Designing an antibody against a DUF488 family protein

Target, a DUF488 family protein from Gordonia neofelifaecis: MITVSTCSFREYRPHMGVPVRTSVGAAKWFPHDVTEWPATYPRWSWVRTLDEPEYRTRYMAMLDARRDTIRAELDAFHSAGQPVCLLCHCNLAKPGAWCHRRLLAEYLGTAFGLTVPELGATATPW

Starting antibody Fv, with VH and VL each numbered sequentially: VH: EVQLVQSGAEVKKPGESLRISCKGSGYDFAKDYYTWVRQMPGKGLEWMGRIDVQLSEINYSPSFQGHVTISADKSISTAYLQWSSLKASDTAMYYCARGRREDPDIFDYWGQGTLVTVSS VL: DIQMTQSPSSLSASVGDRVTITCRASQSISKALNWYQQKPGKAPKLLIYAAKDLQSGVPSRFSGSGSGTDFTLTISSLQPEDFATYYCQQGYDEPLITFGQGTKVEIK

Computed backbone of the complex, before any changes:
Amino acid sequence: MITVSTCSFREYRPHMGVPVRTSVGAAKWFPHDVTEWPATYPRWSWVRTLDEPEYRTRYMAMLDARRDTIRAELDAFHSAGQPVCLLCHCNLAKPGAWCHRRLLAEYLGTAFGLTVPELGATATPW
Amino acid sequence: EVQLVQSGAEVKKPGESLRISCKGSGYDFAKDYYTWVRQMPGKGLEWMGRIDVQLSEINYSPSFQGHVTISADKSISTAYLQWSSLKASDTAMYYCARGRREDPDIFDYWGQGTLVTVSS
Amino acid sequence: DIQMTQSPSSLSASVGDRVTITCRASQSISKALNWYQQKPGKAPKLLIYAAKDLQSGVPSRFSGSGSGTDFTLTISSLQPEDFATYYCQQGYDEPLITFGQGTKVEIK
Repeated sequence: MITVSTCSFREYRPHMGVPVRTSVGAAKWFPHDVTEWPATYPRWSWVRTLDEPEYRTRYMAMLDARRDTIRAELDAFHSAGQPVCLLCHCNLAKPGAWCHRRLLAEYLGTAFGLTVPELGATATPW
Repeated sequence: EVQLVQSGAEVKKPGESLRISCKGSGYDFAKDYYTWVRQMPGKGLEWMGRIDVQLSEINYSPSFQGHVTISADKSISTAYLQWSSLKASDTAMYYCARGRREDPDIFDYWGQGTLVTVSS
Repeated sequence: DIQMTQSPSSLSASVGDRVTITCRASQSISKALNWYQQKPGKAPKLLIYAAKDLQSGVPSRFSGSGSGTDFTLTISSLQPEDFATYYCQQGYDEPLITFGQGTKVEIK
């Protein structure tokens, strides 16, 4: 099985794996070439209009509608032989913080049996 | 700089096939969504369906499912709307519109329209 | 499908008037509501997205408000070039998209 983790752009280090962007918003200051994963990009309107439960429902539904595409893309990453680090901008160090990259990690766990740790600021123990 | 240019007006008979086109320029065509909208003479706007060109995902309005085919060719930056057998009730103006990947339901650029006339 | 109902179907107003058009959704669509202007013989043009956000290049006399089921497009001071049909459109139920039936604004 492929090794997959999540991190913020700010906290990413090359030893964490191939940096894969999971949102449309790029970090222009980011010095590494990033692989895009458009199947995982959330809608900007969801941040503006939805609370976490509805955002989660929509994001999980979007990912699941793309299950076969996501599986094929994971297989392509695995064939390349490198760990993958899934990136977005969110700061998870704040109390009550949530972010789509952790929702994506949950989906990959539920759908494909992957364990996807956050490598940035310590996630809450819960 | 962003433009969507549609193919020219068409005059057809019932039962004939037709494919109309929408060519994008001034941006990376392959990264976005393309929606088709019908406007019958004197009527409002009707969403027909869309294609996610990057992921090759297609969604149809229930009203148009099975009646039209939506497709795209990334290599020439073109989206298509196609009928295998036109009906007189297909007489309308047809617009294409771009939806950005992050907000595909927001149509920020539109083609000029293609008038399709179907009569015996 | 989410039904979108506009009011009024048409209206006449003078240059300088404040014009208000309403759009009602058959269920809550949060703020996922866009407004378009279509002039005769032309393609629609995006005016407002996310209920209230003004598209780049659109005059500030246009504004949008609302959330849930009830939305409003306002033209604060009608200009001669604002003669057009206006459509609301929901994107909440994506991939399904629904337009309102349109509101024709005629300049007296």

All structures and binding effects here are computed predictions, not measurements.

What happens when VH tyrosine 33 changes to glutamine and VH glutamine 54 to tyrosine?

Prediction: The variant scores far below the starting design, which remains the parent. There, VH Tyr33 hydrogen-bonds to target Arg43 and Arg66, and VH Gln54 rests against target Pro38. The variant cannot be placed reliably on the target, so the cause is unclear.

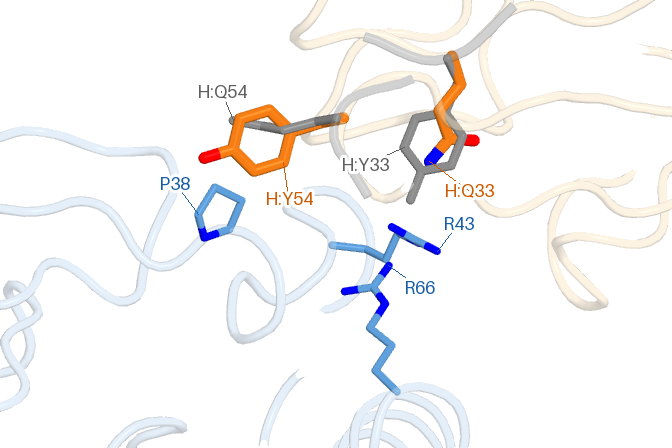
VH tyrosine 33 to glutamine and glutamine 54 to tyrosine near target Pro38, Arg43 and Arg66, with old side chains gray, new ones orange and target residues blue. These views use one predicted model apiece and draw its polar contacts as dashes; the text counts only contacts that most of the models share.

What about VH glutamate 102 to glycine with VL alanine 32 to serine?

Prediction: The pair is expected to enhance affinity and is carried forward. In CDR-H3, Gly102 gives up glutamate's packing against target Val24 and Trp44 but keeps the main-chain hydrogen bond with Trp44. Removing a charge from these nonpolar neighbours may help. VL position 32 makes no lasting contact either way.

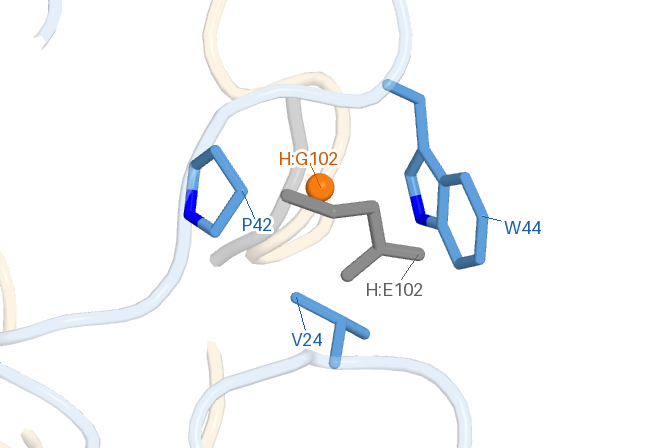
VH glutamate 102 to glycine, with target Val24, Pro42 and Trp44.

How does the new parent respond to VH glutamine 54 to valine and VH arginine 101 to tryptophan?

Prediction: The modelled interaction gets much weaker. VH Val54 still meets target Pro38. VH Trp101 keeps arginine's contact with target Val24 and removes a positive charge near target Arg66, but loses target Tyr41. These shifts hardly explain so large a drop.

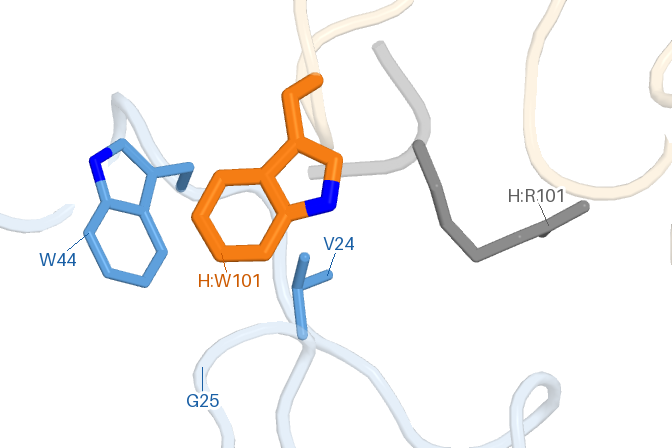
VH arginine 101 to tryptophan, the old binder overlaid on the new pose, with target Val24, Gly25 and Trp44.

Suppose VH tyrosine 33 changes to asparagine, VH glutamine 54 to leucine, VL serine 30 to arginine and VL alanine 50 to threonine. What follows?

Prediction: This variant scores above the parent and replaces it. In CDR-L1, Ser30 only grazed target Thr49, whereas the long, positive Arg30 forms salt bridges with target Asp51 and Glu54. VL Thr50 adds a hydrogen bond to target Arg48, which alanine's methyl cannot make. VH Leu54 keeps the packing against target Pro38, while VH Asn33 gives up the bond to target Arg43. The new polar contacts plausibly outweigh that loss, though no change is tested alone.

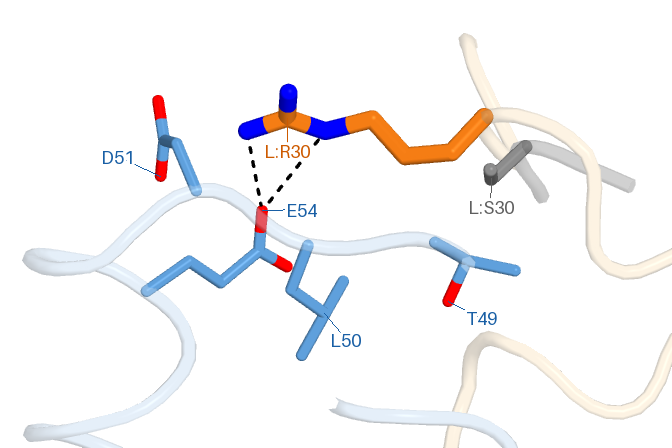
VL serine 30 to arginine, with target Thr49, Leu50, Asp51 and Glu54.

What is the effect of VH aspartate 103 to asparagine and VL glutamate 94 to isoleucine?

Prediction: Affinity is expected to fall sharply, and no dependable complex emerges. In the parent, VH Asp103 pairs with target Arg48, while VL Glu94 pairs with target Arg43 and Arg58 and hydrogen-bonds to target Trp46. Neutral replacements cannot form salt bridges, which probably matters on this arginine-rich surface.

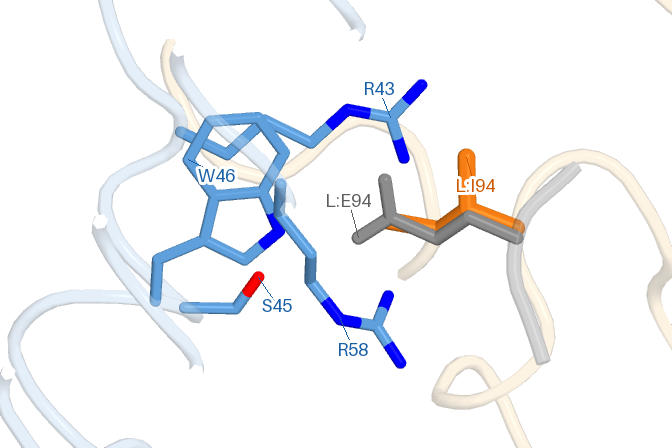
VL glutamate 94 to isoleucine, with target Arg43, Ser45, Trp46 and Arg58.

How does VH glycine 102 to proline fare alongside VL tyrosine 92 to leucine?

Prediction: It scores far below the parent, with an uncertain pose. Proline restricts the backbone and lacks an amide hydrogen, so it may disrupt the bond from VH Gly102 to target Trp44. In CDR-L3, Tyr92 lies against target Glu54 and Arg58 and hydrogen-bonds to both, and leucine has neither its ring nor its hydroxyl.

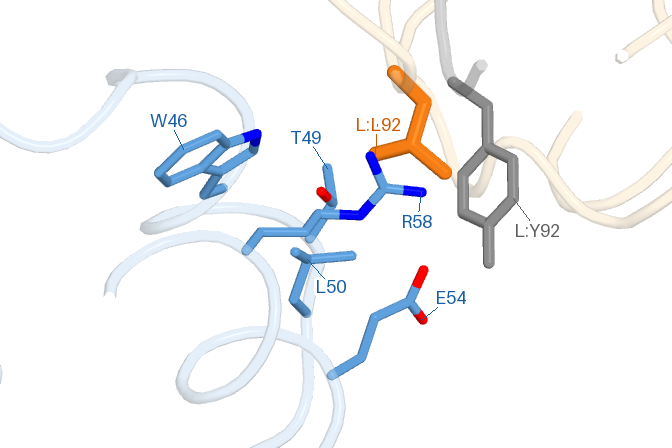
VL tyrosine 92 to leucine, with target Trp46, Thr49, Leu50, Glu54 and Arg58.

What results from VH leucine 54 to phenylalanine, VH leucine 55 to valine, VL arginine 30 to methionine and VL tyrosine 92 to asparagine?

Prediction: The modelled interaction gets weaker. VL Met30 trades its salt bridges for packing against target Leu50 and Glu54, and VL Asn92 holds only a hydrogen bond to target Arg58. In CDR-H2, both new residues still touch target Pro38, with Phe54 adding target Glu36 and Val55 exchanging target Ala39 for Arg66. VH Asp103 also loses its salt bridge. The added packing apparently cannot repay the polar losses.

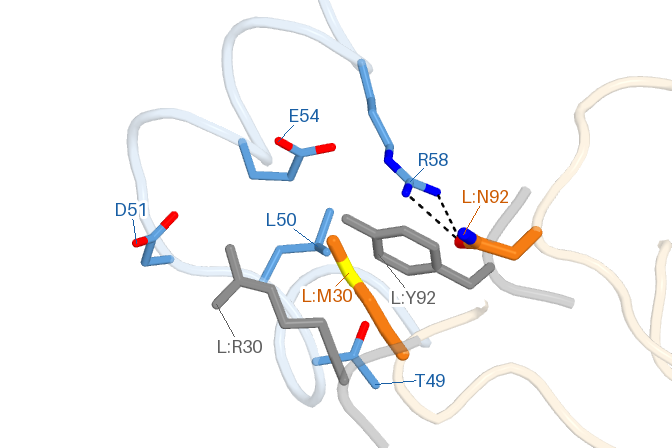
VL arginine 30 to methionine and tyrosine 92 to asparagine, with target Thr49, Leu50, Asp51, Glu54 and Arg58.

What if VH leucine 55 changes to phenylalanine, VH glycine 102 to methionine, VH aspartate 105 to glutamate and VL glutamate 94 to valine?

Prediction: These changes are expected to reduce affinity greatly, and the variant finds no reliable placement. Valine cannot reproduce the salt bridges of VL Glu94. The VH side chains all grow, at positions that met target Pro38 and Ala39 (55), bonded to target Trp44 (102) or brushed target Arg43 (105). Lost charge or crowding could be responsible.

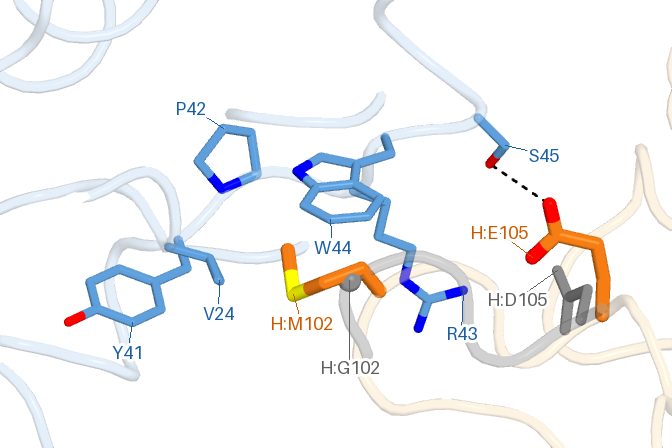
VH glycine 102 to methionine and aspartate 105 to glutamate, with target Val24 and Tyr41 through Ser45.

Where does VL threonine 50 to arginine, with VL tyrosine 92 to leucine, leave the design?

Prediction: It scores far below the parent. VL Leu92 keeps target Arg58 but loses target Glu54. VL Arg50 bonds to target Ser45 instead of Arg48, and VH Asp103 loses its salt bridge to Arg48, perhaps because the added positive charge disturbs that pairing. VL Glu94 also parts from target Trp46.

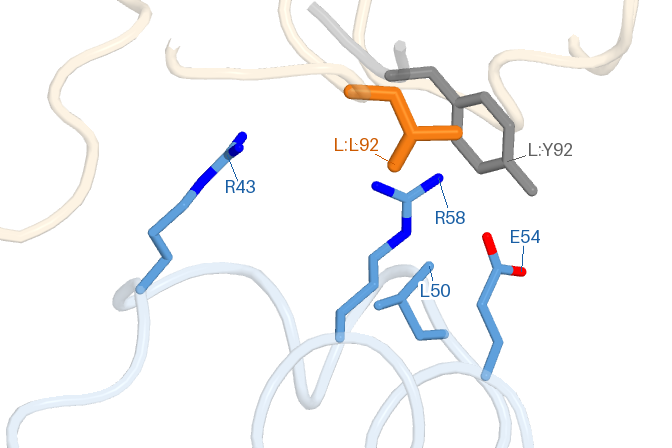
VL tyrosine 92 to leucine, with target Arg43, Leu50, Glu54 and Arg58.

What comes of VH asparagine 33 to histidine and VL proline 95 to asparagine?

Prediction: The modelled interaction gets stronger, and this variant becomes the parent. Neither position holds a steady target contact before or after. Elsewhere, VL Thr50 now packs against target Arg48, while VH Asp103 loses a hydrogen bond to the backbone of target Ser45. The contacts leave the gain unexplained, though loop shape may contribute.

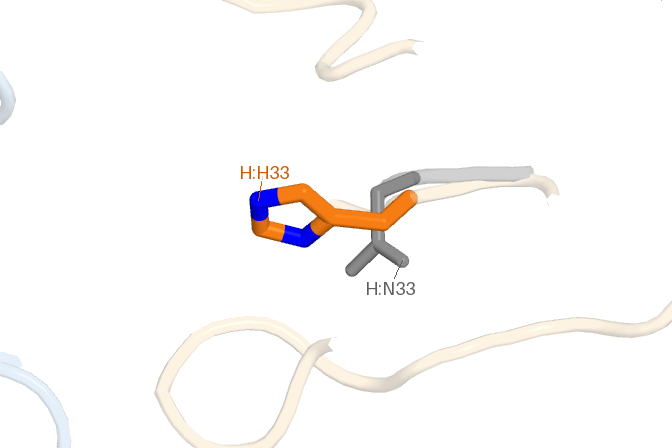
VH asparagine 33 to histidine, with no target residue near enough to draw.

How about VH glutamate 57 to tryptophan with VH aspartate 103 to histidine?

Prediction: A large loss of affinity is expected, with no trustworthy pose. In the parent, VH Glu57 forms a salt bridge with target Arg66, and VH Asp103 forms one with target Arg48. Replacing both acids with bulkier rings probably removes these anchors.

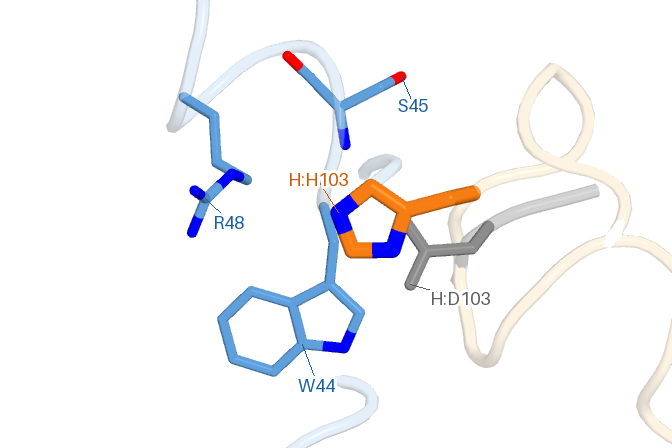
VH aspartate 103 to histidine, with target Trp44, Ser45 and Arg48.

What do VH arginine 101 to tyrosine and VH isoleucine 106 to lysine do?

Prediction: Together they score below the parent. VH Tyr101 keeps target Val24, adds packing against target Tyr41 and hydrogen-bonds to the backbone of target Pro38. VH Ile106 just reached target Arg48, whereas Lys106 makes no stable contact. A positive charge near that arginine may be the cost.

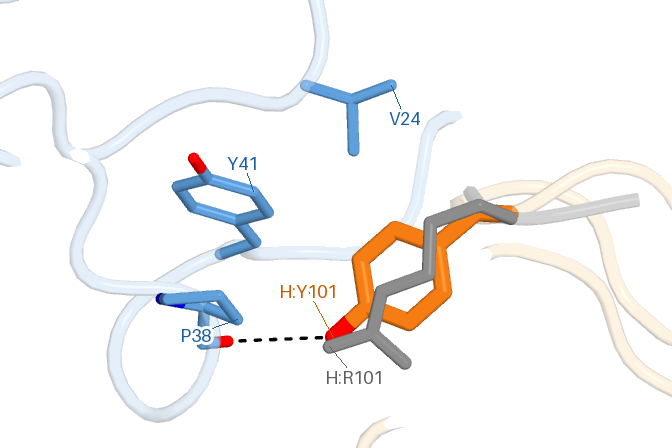
VH arginine 101 to tyrosine, with target Val24, Pro38 and Tyr41.

And if VH arginine 101 to tyrosine comes with VL glycine 91 to serine?

Prediction: The modelled interaction is essentially unchanged, and the parent stays. VH Tyr101 lies against target Val24 as arginine did, and VL position 91 makes no lasting contact with either residue. VH Asp52 gains a salt bridge to target Arg66, while VL Thr50 loses its packing against target Arg48. Tyrosine thus seems tolerable at VH 101.

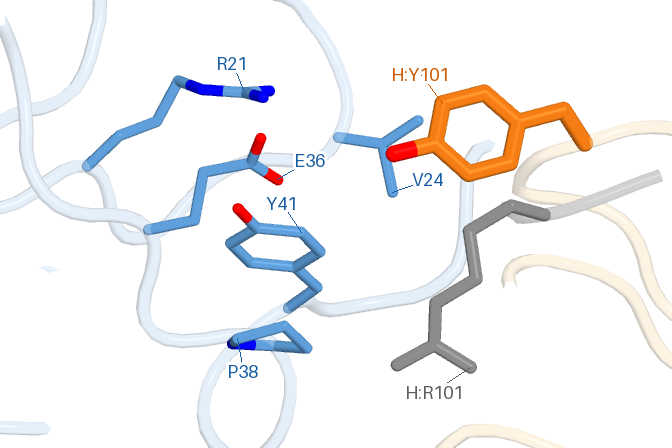
VH arginine 101 to tyrosine, with target Arg21, Val24, Glu36, Pro38 and Tyr41.

What happens when VH arginine 101 to tyrosine joins VL arginine 30 to lysine, VL serine 32 to alanine and VL threonine 50 to alanine?

Prediction: The combination is expected to reduce affinity. VL Lys30 pairs with target Glu54 but misses Asp51, which arginine's broader charged group also reached. VL Ala50 loses the hydrogen bond and most of the contact with target Arg48. These losses are the likelier causes, since VH 101 still meets target Val24 and VL 32 still skims target Thr49.

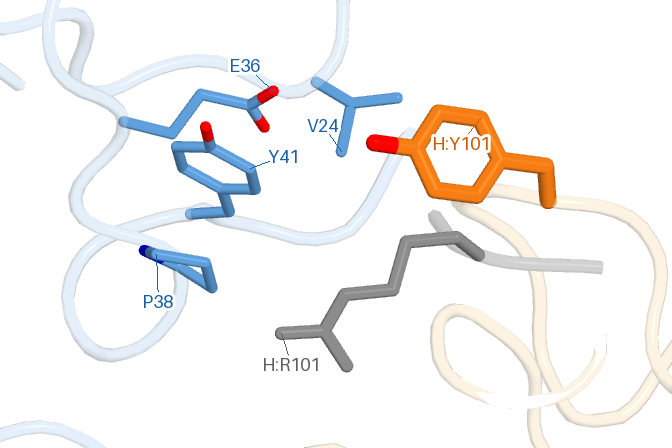
VH arginine 101 to tyrosine, with target Val24, Glu36, Pro38 and Tyr41.

What is the outcome of VH arginine 50 to lysine, VH leucine 54 to asparagine, VH aspartate 105 to glutamate and VL lysine 31 to tyrosine?

Prediction: The modelled interaction weakens. VH Lys50 still puts positive charge beside target Arg43, VH Glu105 keeps the salt bridge to that arginine, and VH Asn54 still touches target Pro38. VL Tyr31 packs more fully against target Thr49. However, target Arg48 loses both its salt bridge with VH Asp103 and its contacts with VL Thr50, which may explain the decline.

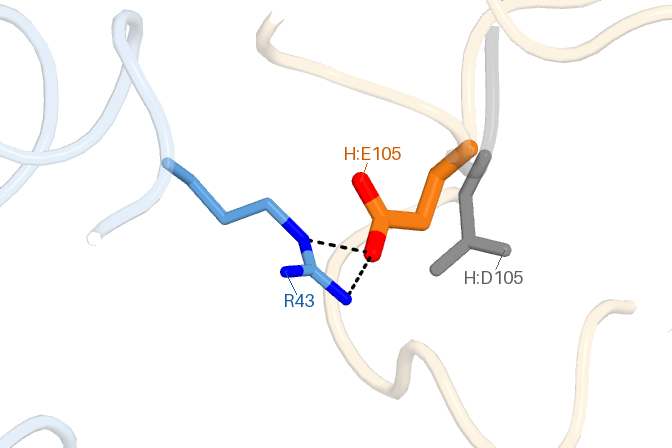
VH aspartate 105 to glutamate, with target Arg43.

How does VH arginine 101 to tyrosine fare with VL arginine 30 to serine?

Prediction: The variant scores below the parent. VL Ser30 hydrogen-bonds to the backbone of target Thr49 but gives up the salt bridges to target Asp51 and Glu54. VH Tyr101 keeps target Val24 and appeared neutral alongside VL Ser91, so losing VL Arg30 is the probable cause.

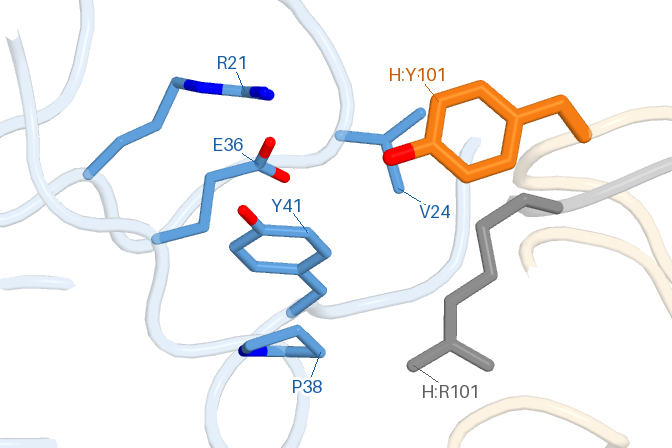
VH arginine 101 to tyrosine, with target Arg21, Val24, Glu36, Pro38 and Tyr41.

The best design is therefore the parent that gained VH His33 and VL Asn95. It also carries VH Leu54 and Gly102 and VL Arg30, Ser32 and Thr50. It scores far above the starting design, and its modelled interface is confident.

Final sequence: VH: EVQLVQSGAEVKKPGESLRISCKGSGYDFAKDHYTWVRQMPGKGLEWMGRIDVLLSEINYSPSFQGHVTISADKSISTAYLQWSSLKASDTAMYYCARGRRGDPDIFDYWGQGTLVTVSS VL: DIQMTQSPSSLSASVGDRVTITCRASQSIRKSLNWYQQKPGKAPKLLIYTAKDLQSGVPSRFSGSGSGTDFTLTISSLQPEDFATYYCQQGYDENLITFGQGTKVEIK

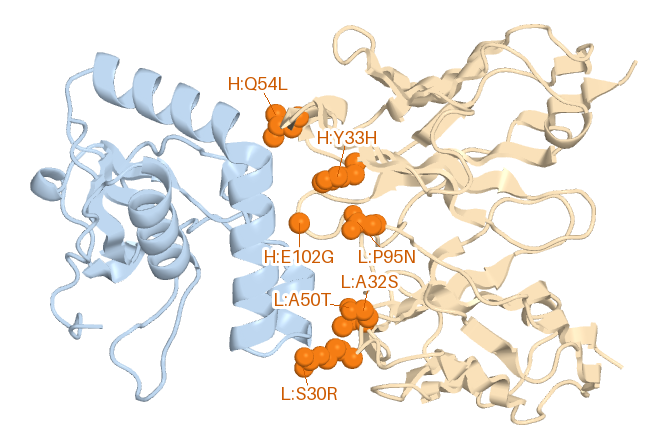
The whole final complex, with the target pale blue, the binder pale orange and side chains that differ from the start as orange spheres.

For this target, the predictions favor acids facing its arginines: VH Glu57 at Arg66, VH Asp103 at Arg48, VH Asp105 at Arg43, and VL Glu94 at Arg43 and Arg58. The target's acidic Asp51 and Glu54 are best met by arginine at VL 30. Tyrosine at VL 92 supplies a ring and hydrogen bonds for target Glu54 and Arg58, and a small polar threonine at VL 50 suits target Arg48. Glycine at VH 102 keeps the backbone bond to target Trp44, while leucines at VH 54 and 55 cover the nonpolar patch around target Pro38.

The predictions argue against neutralizing VH 57, VH 103 or VL 94, replacing VL Arg30 or Tyr92, putting proline or methionine at VH 102, and adding positive charge near target Arg48. Because every variant combines changes, these preferences are inferences from recurring patterns.